# Fitting an antibody Fv to a DUF2007 domain

The binder covered a patch of β-strands on a DUF2007 domain-containing protein from Streptosporangiales, along with an acidic loop and part of a helix. The heavy chain lay mainly over the loop, and the light chain over the strands and helix.

Target sequence: MDAIMMLGWLLEHDVNALIRVDAERGGIRPWTFHASGGPQDDRWTVRADAYSAEECLQQVRKALRAHGLDLPEQGS

Starting Fv: VH: EVQLVESGGGLVQPGGSLRLSCSASGFTFSNYKMHWVRQVPGKGLVWISFTNGSSKRIAYADSVRGRFIISRDNAKNTLYLEMNNLRGEDTAVYYCARDEIYDSDWGQGTLVTVSS VL: DIQLTQSPDSLAVSLGERATINCKSSQSLYEDGILLAEFNWYQQRPGQPPRLLIHWVDERVSGVPDRFSGSGFGTDFTLTITSLQAEDVAIYYCQQSRDGPMTFGQGTKLEIK

Structure prediction before any mutation:
């Protein structure tokens, strides 16, 4: 699953999300995922910072699963 | 415009009770977690309590648990703090605050003075 | 359970210079790169309620000048104010929250030298 497809899926599930790379943090977890979602009256938020894009996607799946969101695997 | 206006502060004797109100406008009140935070004049911020929009999740700081009761009336767009068995250490400015994922909004505060 | 300790308690900085305020949590706010709590910075000018400046470690709130920035990871977090202005005289608080409850640092008073 690529990042654009992942963000589209999250939008369909009423999740605000971004994926960011910050060159100023090179070598110090420059990849960031940030999301918020859940019931309107009790929204959750999550942030992950990672060394690589691959690690970031693994952290994203883990963080979202903790909130009951199972991202589709490849080509759902 | 988001506006939060606290009221109900004043002078009260130790062991007394007081109820604070926070009137909310400019947003859908029932959609947001709301907090009470207090500040002794000249000192730092101390969190007191929160409630989510449905009042199904409520928490208190240890220092006030059992004495203070947070509640909300979503039909009146009003947050409340019922304060019982007040002590001198409860003297502070009390703020209500809206918990929003990209910002927070605070009222002007209302002063509670607990003195003999 | 989590305590936030700011340093210094106060500082004086000349107009146009840089101010740095540190906040240290008693426990890591991260697990395996996942931030377990919101981490924020507030400004409180004399006689005013607190104002949120930085949300989620390093994200400026809309309307906050570019001279304010946040950074940090794990237990160590920093608020940096460049090109200090007279209106930046205030007390600054770090804050964390996890599932509702909040914890504030003790505050750092910033003055003009």
């Amino acid at each position: 699953m690529d990042a654009i497809m992942m963000l589209g899926w999250l939008l369909e599930h009423d999740v605000n999300a971004l994926i960011r790379v910050d060159a100023e943090r090179g070598g110090i977890r420059p990849w960031t995922f940030h999301a918020s979602g859940g019931p309107q009256d009790d929204r959750w938020t999550v942030r992950a910072d990672a060394y690589s894009a691959e690690e970031c996607l693994q952290q994203v799946r883990k963080a979202l699963r903790a909130h009951g969101l199972d991202l589709p695997e490849q080509g759902s | 415009e988001v506006q939060l206006v606290e009221s109900g502060g004043g002078l009260v004797q130790p062991g007394g009770s007081l109820r604070l109100s926070c009137s909310a406008s400019g947003f859908t009140f029932s959609n947001y977690k709301m907090h009470w935070v207090r500040q002794v004049p000249g000192k730092g911020l101390v969190w007191i309590s929160f409630t989510n929009g449905s009042s199904k999740r409520i928490a208190y700081a240890d220092s006030v648990r059992g004495r203070f009761i947070i509640s909300r009336d979503n039909a009146k767009n009003t947050l409340y703090l019922e304060m019982n068995n007040l002590r001198g250490e409860d003297t502070a400015v009390y703020y209500c605050a809206r918990d929003e994922i990209y910002d927070s909004d605070w009222g002007q505060g209302t002063l509670v003075t607990v003195s003999s | 359970d989590i305590q936030l300790t700011q340093s210094p308690d106060s500082l004086a900085v000349s107009l146009g210079e840089r101010a740095t305020i540190n906040c240290k949590s008693s426990q890591s706010l991260y697990e395996d790169g996942i931030l377990l709590a919101e981490f924020n910075w507030y400004q409180q000018r004399p006689g005013q309620p607190p104002r949120l400046l930085i949300h989620w470690v390093d994200e400026r709130v809309s309307g906050v000048p570019d001279r304010f920035s946040g950074s940090g990871f794990g237990t160590d977090f920093t608020l940096t104010i460049t090109s200090l202005q007279a209106e930046d005289v205030a007390i600054y608080y770090c804050q964390q929250s996890r599932d509702g409850p909040m914890t504030f640092g003790q505050g750092t008073k910033l003055e003009i030298k």

Structures and binding outcomes alike were predicted by modelling, not measured. Numbering runs sequentially along each chain rather than by an antibody scheme. Binder residues are marked heavy or light, and all others belong to the target. Each mutant was made from, and compared with, the best design so far, called the parent sequence.

## The strand edge and the acidic loop

The first mutant had methionine in place of light Leu35, a CDR-L1 residue that lay against target Arg47 and shared a backbone hydrogen bond with it. Predicted binding rose, and this became the parent sequence. Methionine kept both interactions, so the contacts alone did not explain the gain.

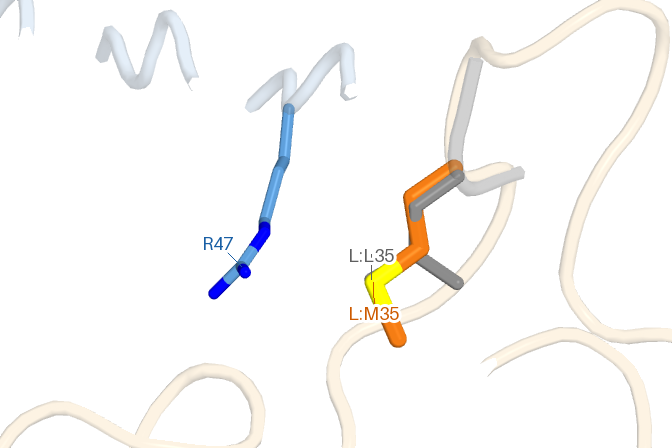
Methionine in place of light Leu35 beside target Arg47, with the old side chain gray, the new one orange and the target blue. These views use one predicted model apiece and draw its polar contacts as dashes; a bond that most other predictions lack is treated as absent in the text.

Next came tyrosine in place of heavy Gly53, whose CDR-H2 backbone hydrogen-bonded to Asp41, and leucine in place of light Tyr30, which hydrogen-bonded to Asp49. This mutant was a far weaker predicted binder. The new tyrosine rested against Gln40 and Asp41 without the backbone bonds, leucine found no stable partner, and heavy Lys33 lost its salt bridge to Asp42. Either substitution could have been responsible.

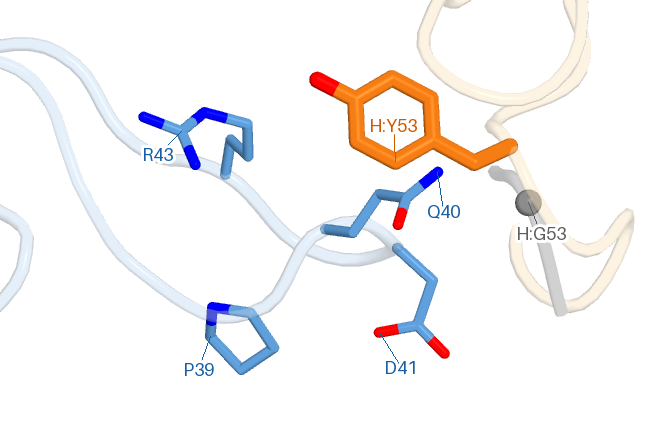
Tyrosine in place of heavy Gly53, near target Gln40 and Asp41.

Within CDR-H2, lysine in place of heavy Ser54, a hydrogen-bond partner of Asp41, was paired with tyrosine in place of heavy Arg57, which formed a salt bridge with Asp42. Relative to the parent sequence, the pair was expected to bind worse. Both new residues only grazed their aspartates, and the heavy Lys33 bridge disappeared, suggesting poorer charge pairing with the loop.

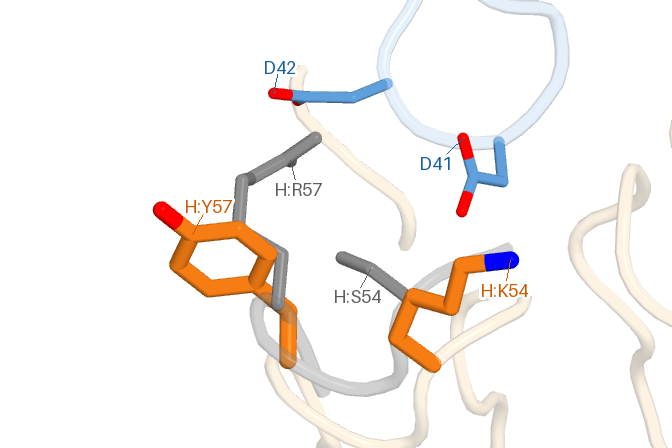
Lysine and tyrosine in place of heavy Ser54 and Arg57, by target Asp41 and Asp42.

Histidine was tried alone in place of heavy Asn52, which touched and hydrogen-bonded to Asp42. The binding prediction moved downward. Histidine preserved those contacts, but heavy Lys33 lost its hold on Asp42 and the Arg43 backbone, perhaps because the larger ring crowded it.

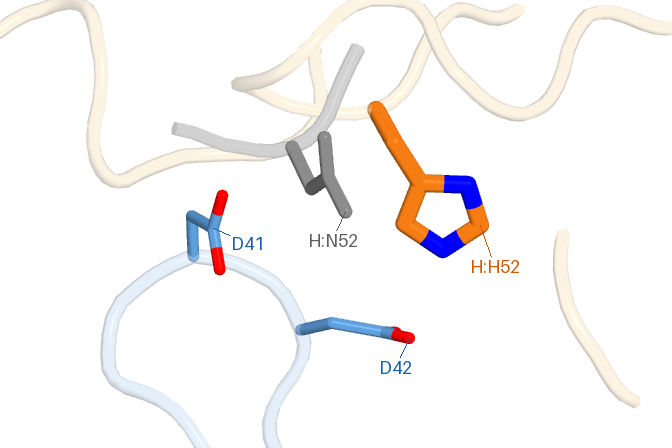
Histidine in place of heavy Asn52, by target Asp41 and Asp42.

Another mutant carried lysine in place of heavy Arg57, the Asp42 partner, and phenylalanine in place of light Met35, which lay along Arg47. The computed outcome was negative for binding. Both replacements kept the local contacts, yet heavy Lys33 again parted from Asp42. Positive charge alone may not have reproduced arginine's geometry, although phenylalanine could also have been at fault.

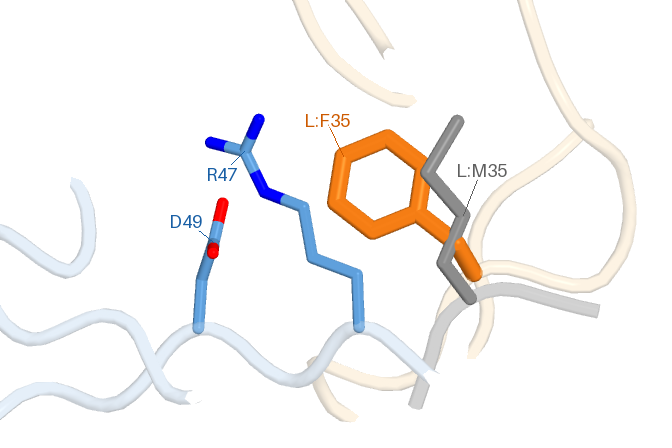
Phenylalanine in place of light Met35, near target Arg47 and Asp49.

Histidine in place of heavy Arg57, opposite Asp42, came with asparagine in place of heavy Tyr102, which brushed Asn16 from CDR-H3. Modelled binding dropped. Histidine scarcely reached Asp42, asparagine made no lasting contact, and the heavy Lys33 bridge was lost. Being shorter and mostly neutral, histidine was probably a poor stand-in for arginine.

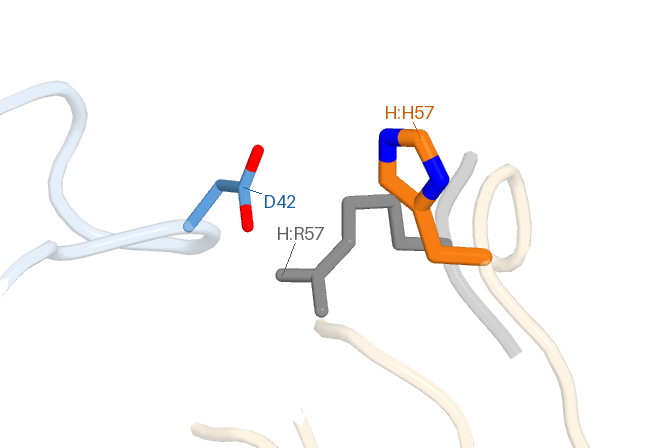
Histidine in place of heavy Arg57, opposite target Asp42.

Arginine in place of heavy Ser54, which hydrogen-bonded to Asp41, was combined with aspartate in place of light Val57, which leaned on Arg47 from CDR-L2. The result was a weaker predicted binder. Arginine gained a salt bridge to Asp41, while aspartate hardly met Arg47. Lost packing may have outweighed the new charge pair, though neither change was tested alone.

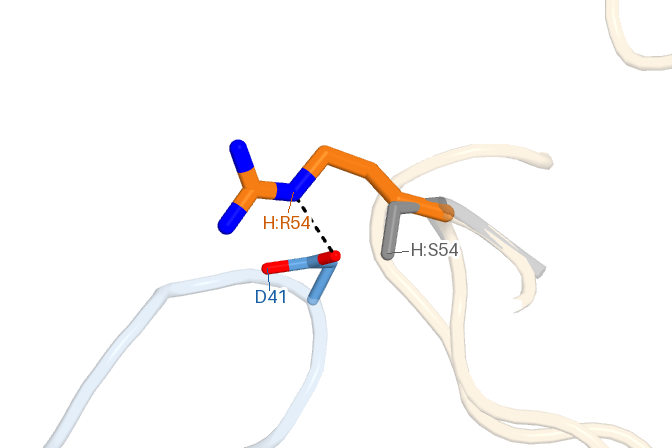
Arginine in place of heavy Ser54, beside target Asp41.

## The helix and the basic strand surface

One mutant had glutamate in place of light Ile34, which sat against Lys62 and Ala63 on the helix, and threonine in place of heavy Arg57, which bridged to Asp42. It was expected to bind worse than the parent sequence. Threonine had no consistent contact, and glutamate only skimmed Arg47, Ala48 and Gln59, without pairing with Lys62. Losing nonpolar packing and losing a salt bridge were both plausible causes.

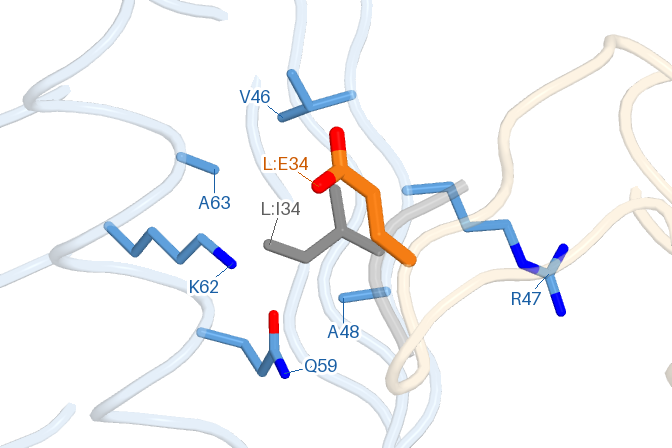
Glutamate in place of light Ile34, among target Arg47, Ala48, Gln59, Lys62 and Ala63.

Proline in place of heavy Arg57, at Asp42, accompanied asparagine in place of light Glu59, which formed a salt bridge with Arg20 and a hydrogen bond with His34. The binding prediction went sharply downward. The complex could not be modelled reliably, so no new contacts could be read. Each chain had given up a charged partner, and proline may also have strained the backbone.

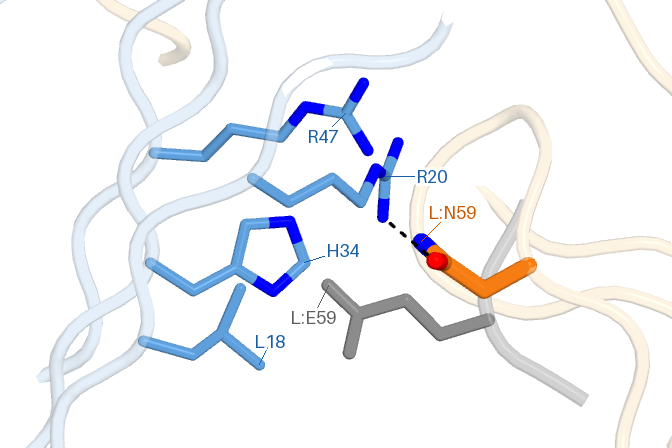
Asparagine in place of light Glu59, with target Leu18, Arg20, His34 and Arg47.

In CDR-L1, arginine went in place of light Gly33, which shared a backbone hydrogen bond with Asp49, and threonine in place of light Glu38, which just reached Thr45. The computed effect on binding was unfavorable. Arginine formed a salt bridge with Glu55 and threonine settled against Thr45, but the Asp49 bond vanished, as did heavy-chain hydrogen bonds to Asp41 and Arg43. The new contacts apparently did not repay those losses.

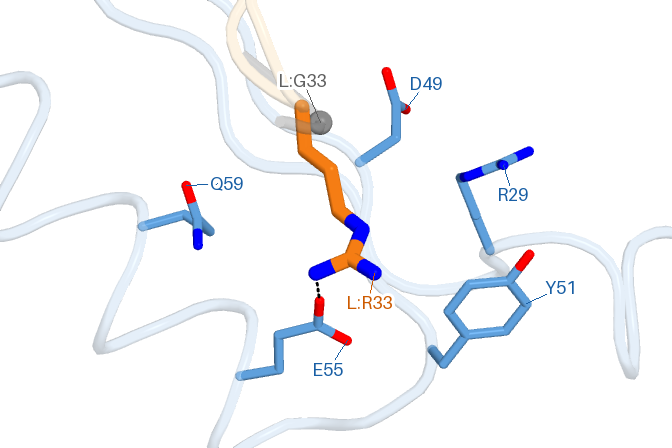
Arginine in place of light Gly33, near target Asp49 and Glu55.

Tryptophan in place of light Tyr30, which hydrogen-bonded to Asp49, was joined by glutamine in place of light Asp58, which bridged Arg20 and Arg47 while sitting near the like-charged Asp22. Predicted binding fell. Both new residues made only glancing contacts, and light Glu59 lost its bond to His34. Any relief of repulsion from Asp22 seemed too small to offset the missing polar interactions.

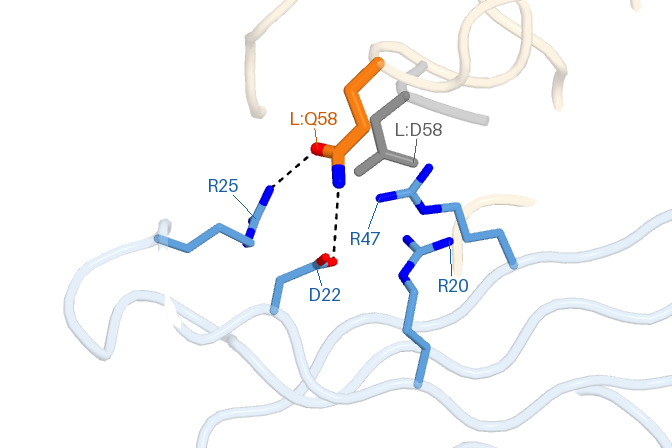
Glutamine in place of light Asp58, among target Arg20, Asp22, Arg25 and Arg47.

## Where the loop meets the strands

Serine was tested alone in place of heavy Asn52, the hydrogen-bond partner of Asp42. This mutant was predicted to be about as effective as the parent sequence and was not carried forward. Serine still touched Asp42, without the hydrogen bond, and heavy Lys33 kept its contacts. Together with the histidine result, this suggested that compact size mattered more here than that bond.

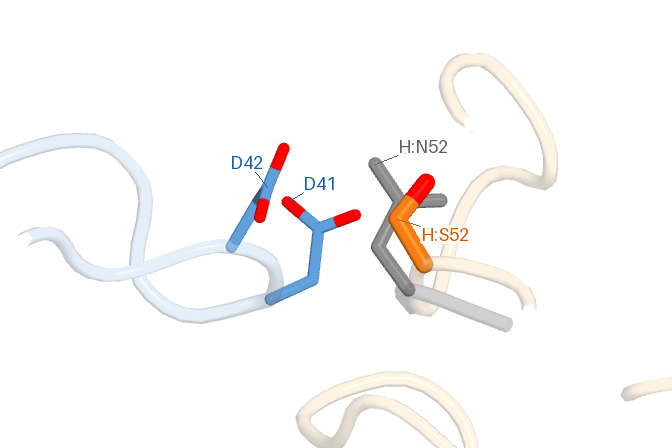
Serine in place of heavy Asn52, by target Asp41 and Asp42.

Aspartate in place of heavy Asn31, which rested on Gln40 from CDR-H1, came with valine in place of heavy Ile101, which grazed Asn16, Ser36 and Arg43. The pair was expected to bind better and became the parent sequence. Aspartate stayed on Gln40 and valine nestled against Arg43 and Thr45, although light Asp32 lost a hydrogen bond to Gln59. A closer CDR-H3 fit may have helped, but the added charge could also have contributed.

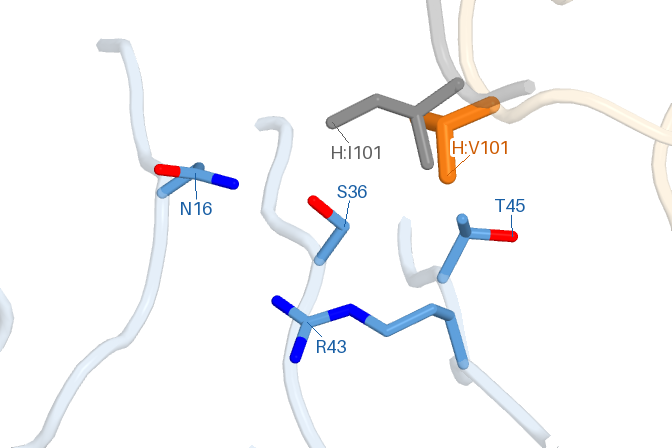
Valine in place of heavy Ile101, among target Asn16, Ser36, Arg43 and Thr45.

Isoleucine then returned in place of heavy Val101, which contacted Arg43 and Thr45, alongside valine in place of light Glu59, the partner of Arg20 and His34. The predicted direction for binding was downward. Isoleucine only brushed Asn16 and Ser36, valine scarcely reached Arg20, and heavy-chain hydrogen bonds to the loop were lost. Looser packing, the missing glutamate or both could have accounted for it.

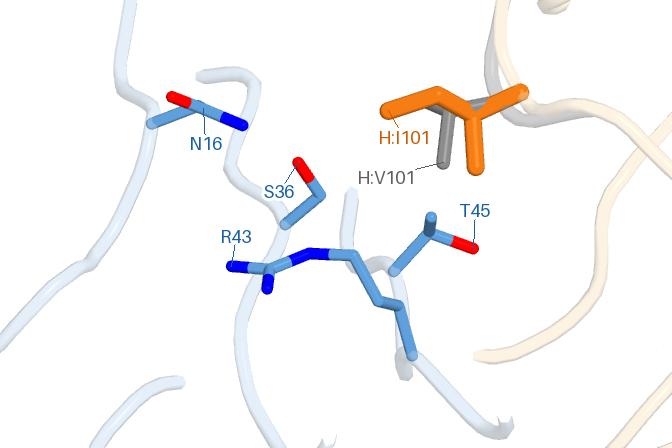
Isoleucine in place of heavy Val101, among target Asn16, Ser36, Arg43 and Thr45.

Leucine in place of light Glu38 and isoleucine in place of light Val57 changed residues that, in this parent sequence, only skimmed Thr45 and Arg47, respectively. The computed outcome was positive for binding, and both were kept. Leucine now pressed against Thr45 and isoleucine against Arg47, while light Leu36 gained a backbone hydrogen bond to Thr45. At the loop, heavy Asp31 gained a backbone bond to Asp41 as some others were lost. The nonpolar side chains probably fitted the threonine methyl group and the arginine's aliphatic stem, though their separate contributions were unknown.

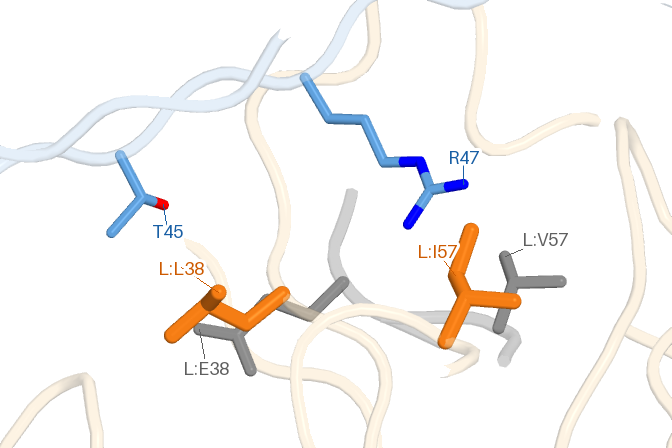
Leucine and isoleucine in place of light Glu38 and Val57, by target Thr45 and Arg47.

## What this surface asked of a binder

That mutant was the best overall, carrying heavy Asp31 and Val101 with light Met35, Leu38 and Ile57. It was predicted to bind far better than the starting Fv, with moderate confidence in the modelled interface.

Final Fv: VH: EVQLVESGGGLVQPGGSLRLSCSASGFTFSDYKMHWVRQVPGKGLVWISFTNGSSKRIAYADSVRGRFIISRDNAKNTLYLEMNNLRGEDTAVYYCARDEVYDSDWGQGTLVTVSS VL: DIQLTQSPDSLAVSLGERATINCKSSQSLYEDGIMLALFNWYQQRPGQPPRLLIHWIDERVSGVPDRFSGSGFGTDFTLTITSLQAEDVAIYYCQQSRDGPMTFGQGTKLEIK

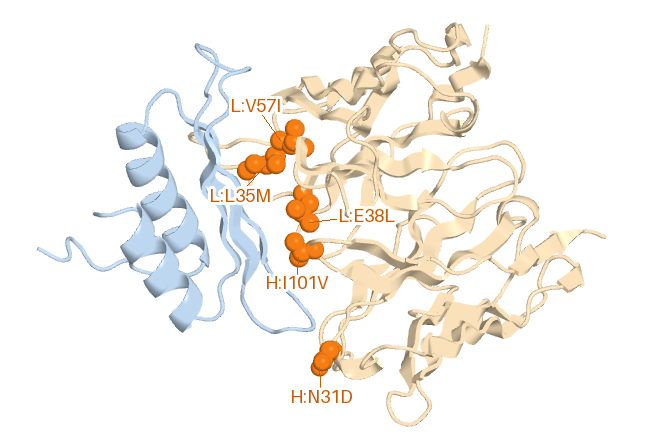
The final complex, with the target pale blue, the binder pale orange and the substituted side chains as orange spheres.

At the acidic loop, the predictions favored heavy Lys33 and Arg57 paired with Asp42, and compact residues at heavy 52 to 54 that left the backbone free to bond with Asp41. On the strands, they favored acidic light Asp58 and Glu59 facing the Arg20 and Arg47 patch, light Tyr30 bonded to Asp49, and the backbone of light 35 paired with Arg47. Light Trp56 covered much of this surface but was never varied.

Around those polar contacts, the predictions preferred moderately sized nonpolar side chains: heavy 101 and light 38 at Thr45, light 35 and 57 at Arg47, and light 34 against the helix. They disfavored bulk in CDR-H2, removing established salt bridges, and adding new ones at the cost of packing or backbone bonds. Most of this evidence came from paired substitutions, so the overall pattern was firmer than the verdict on any single position.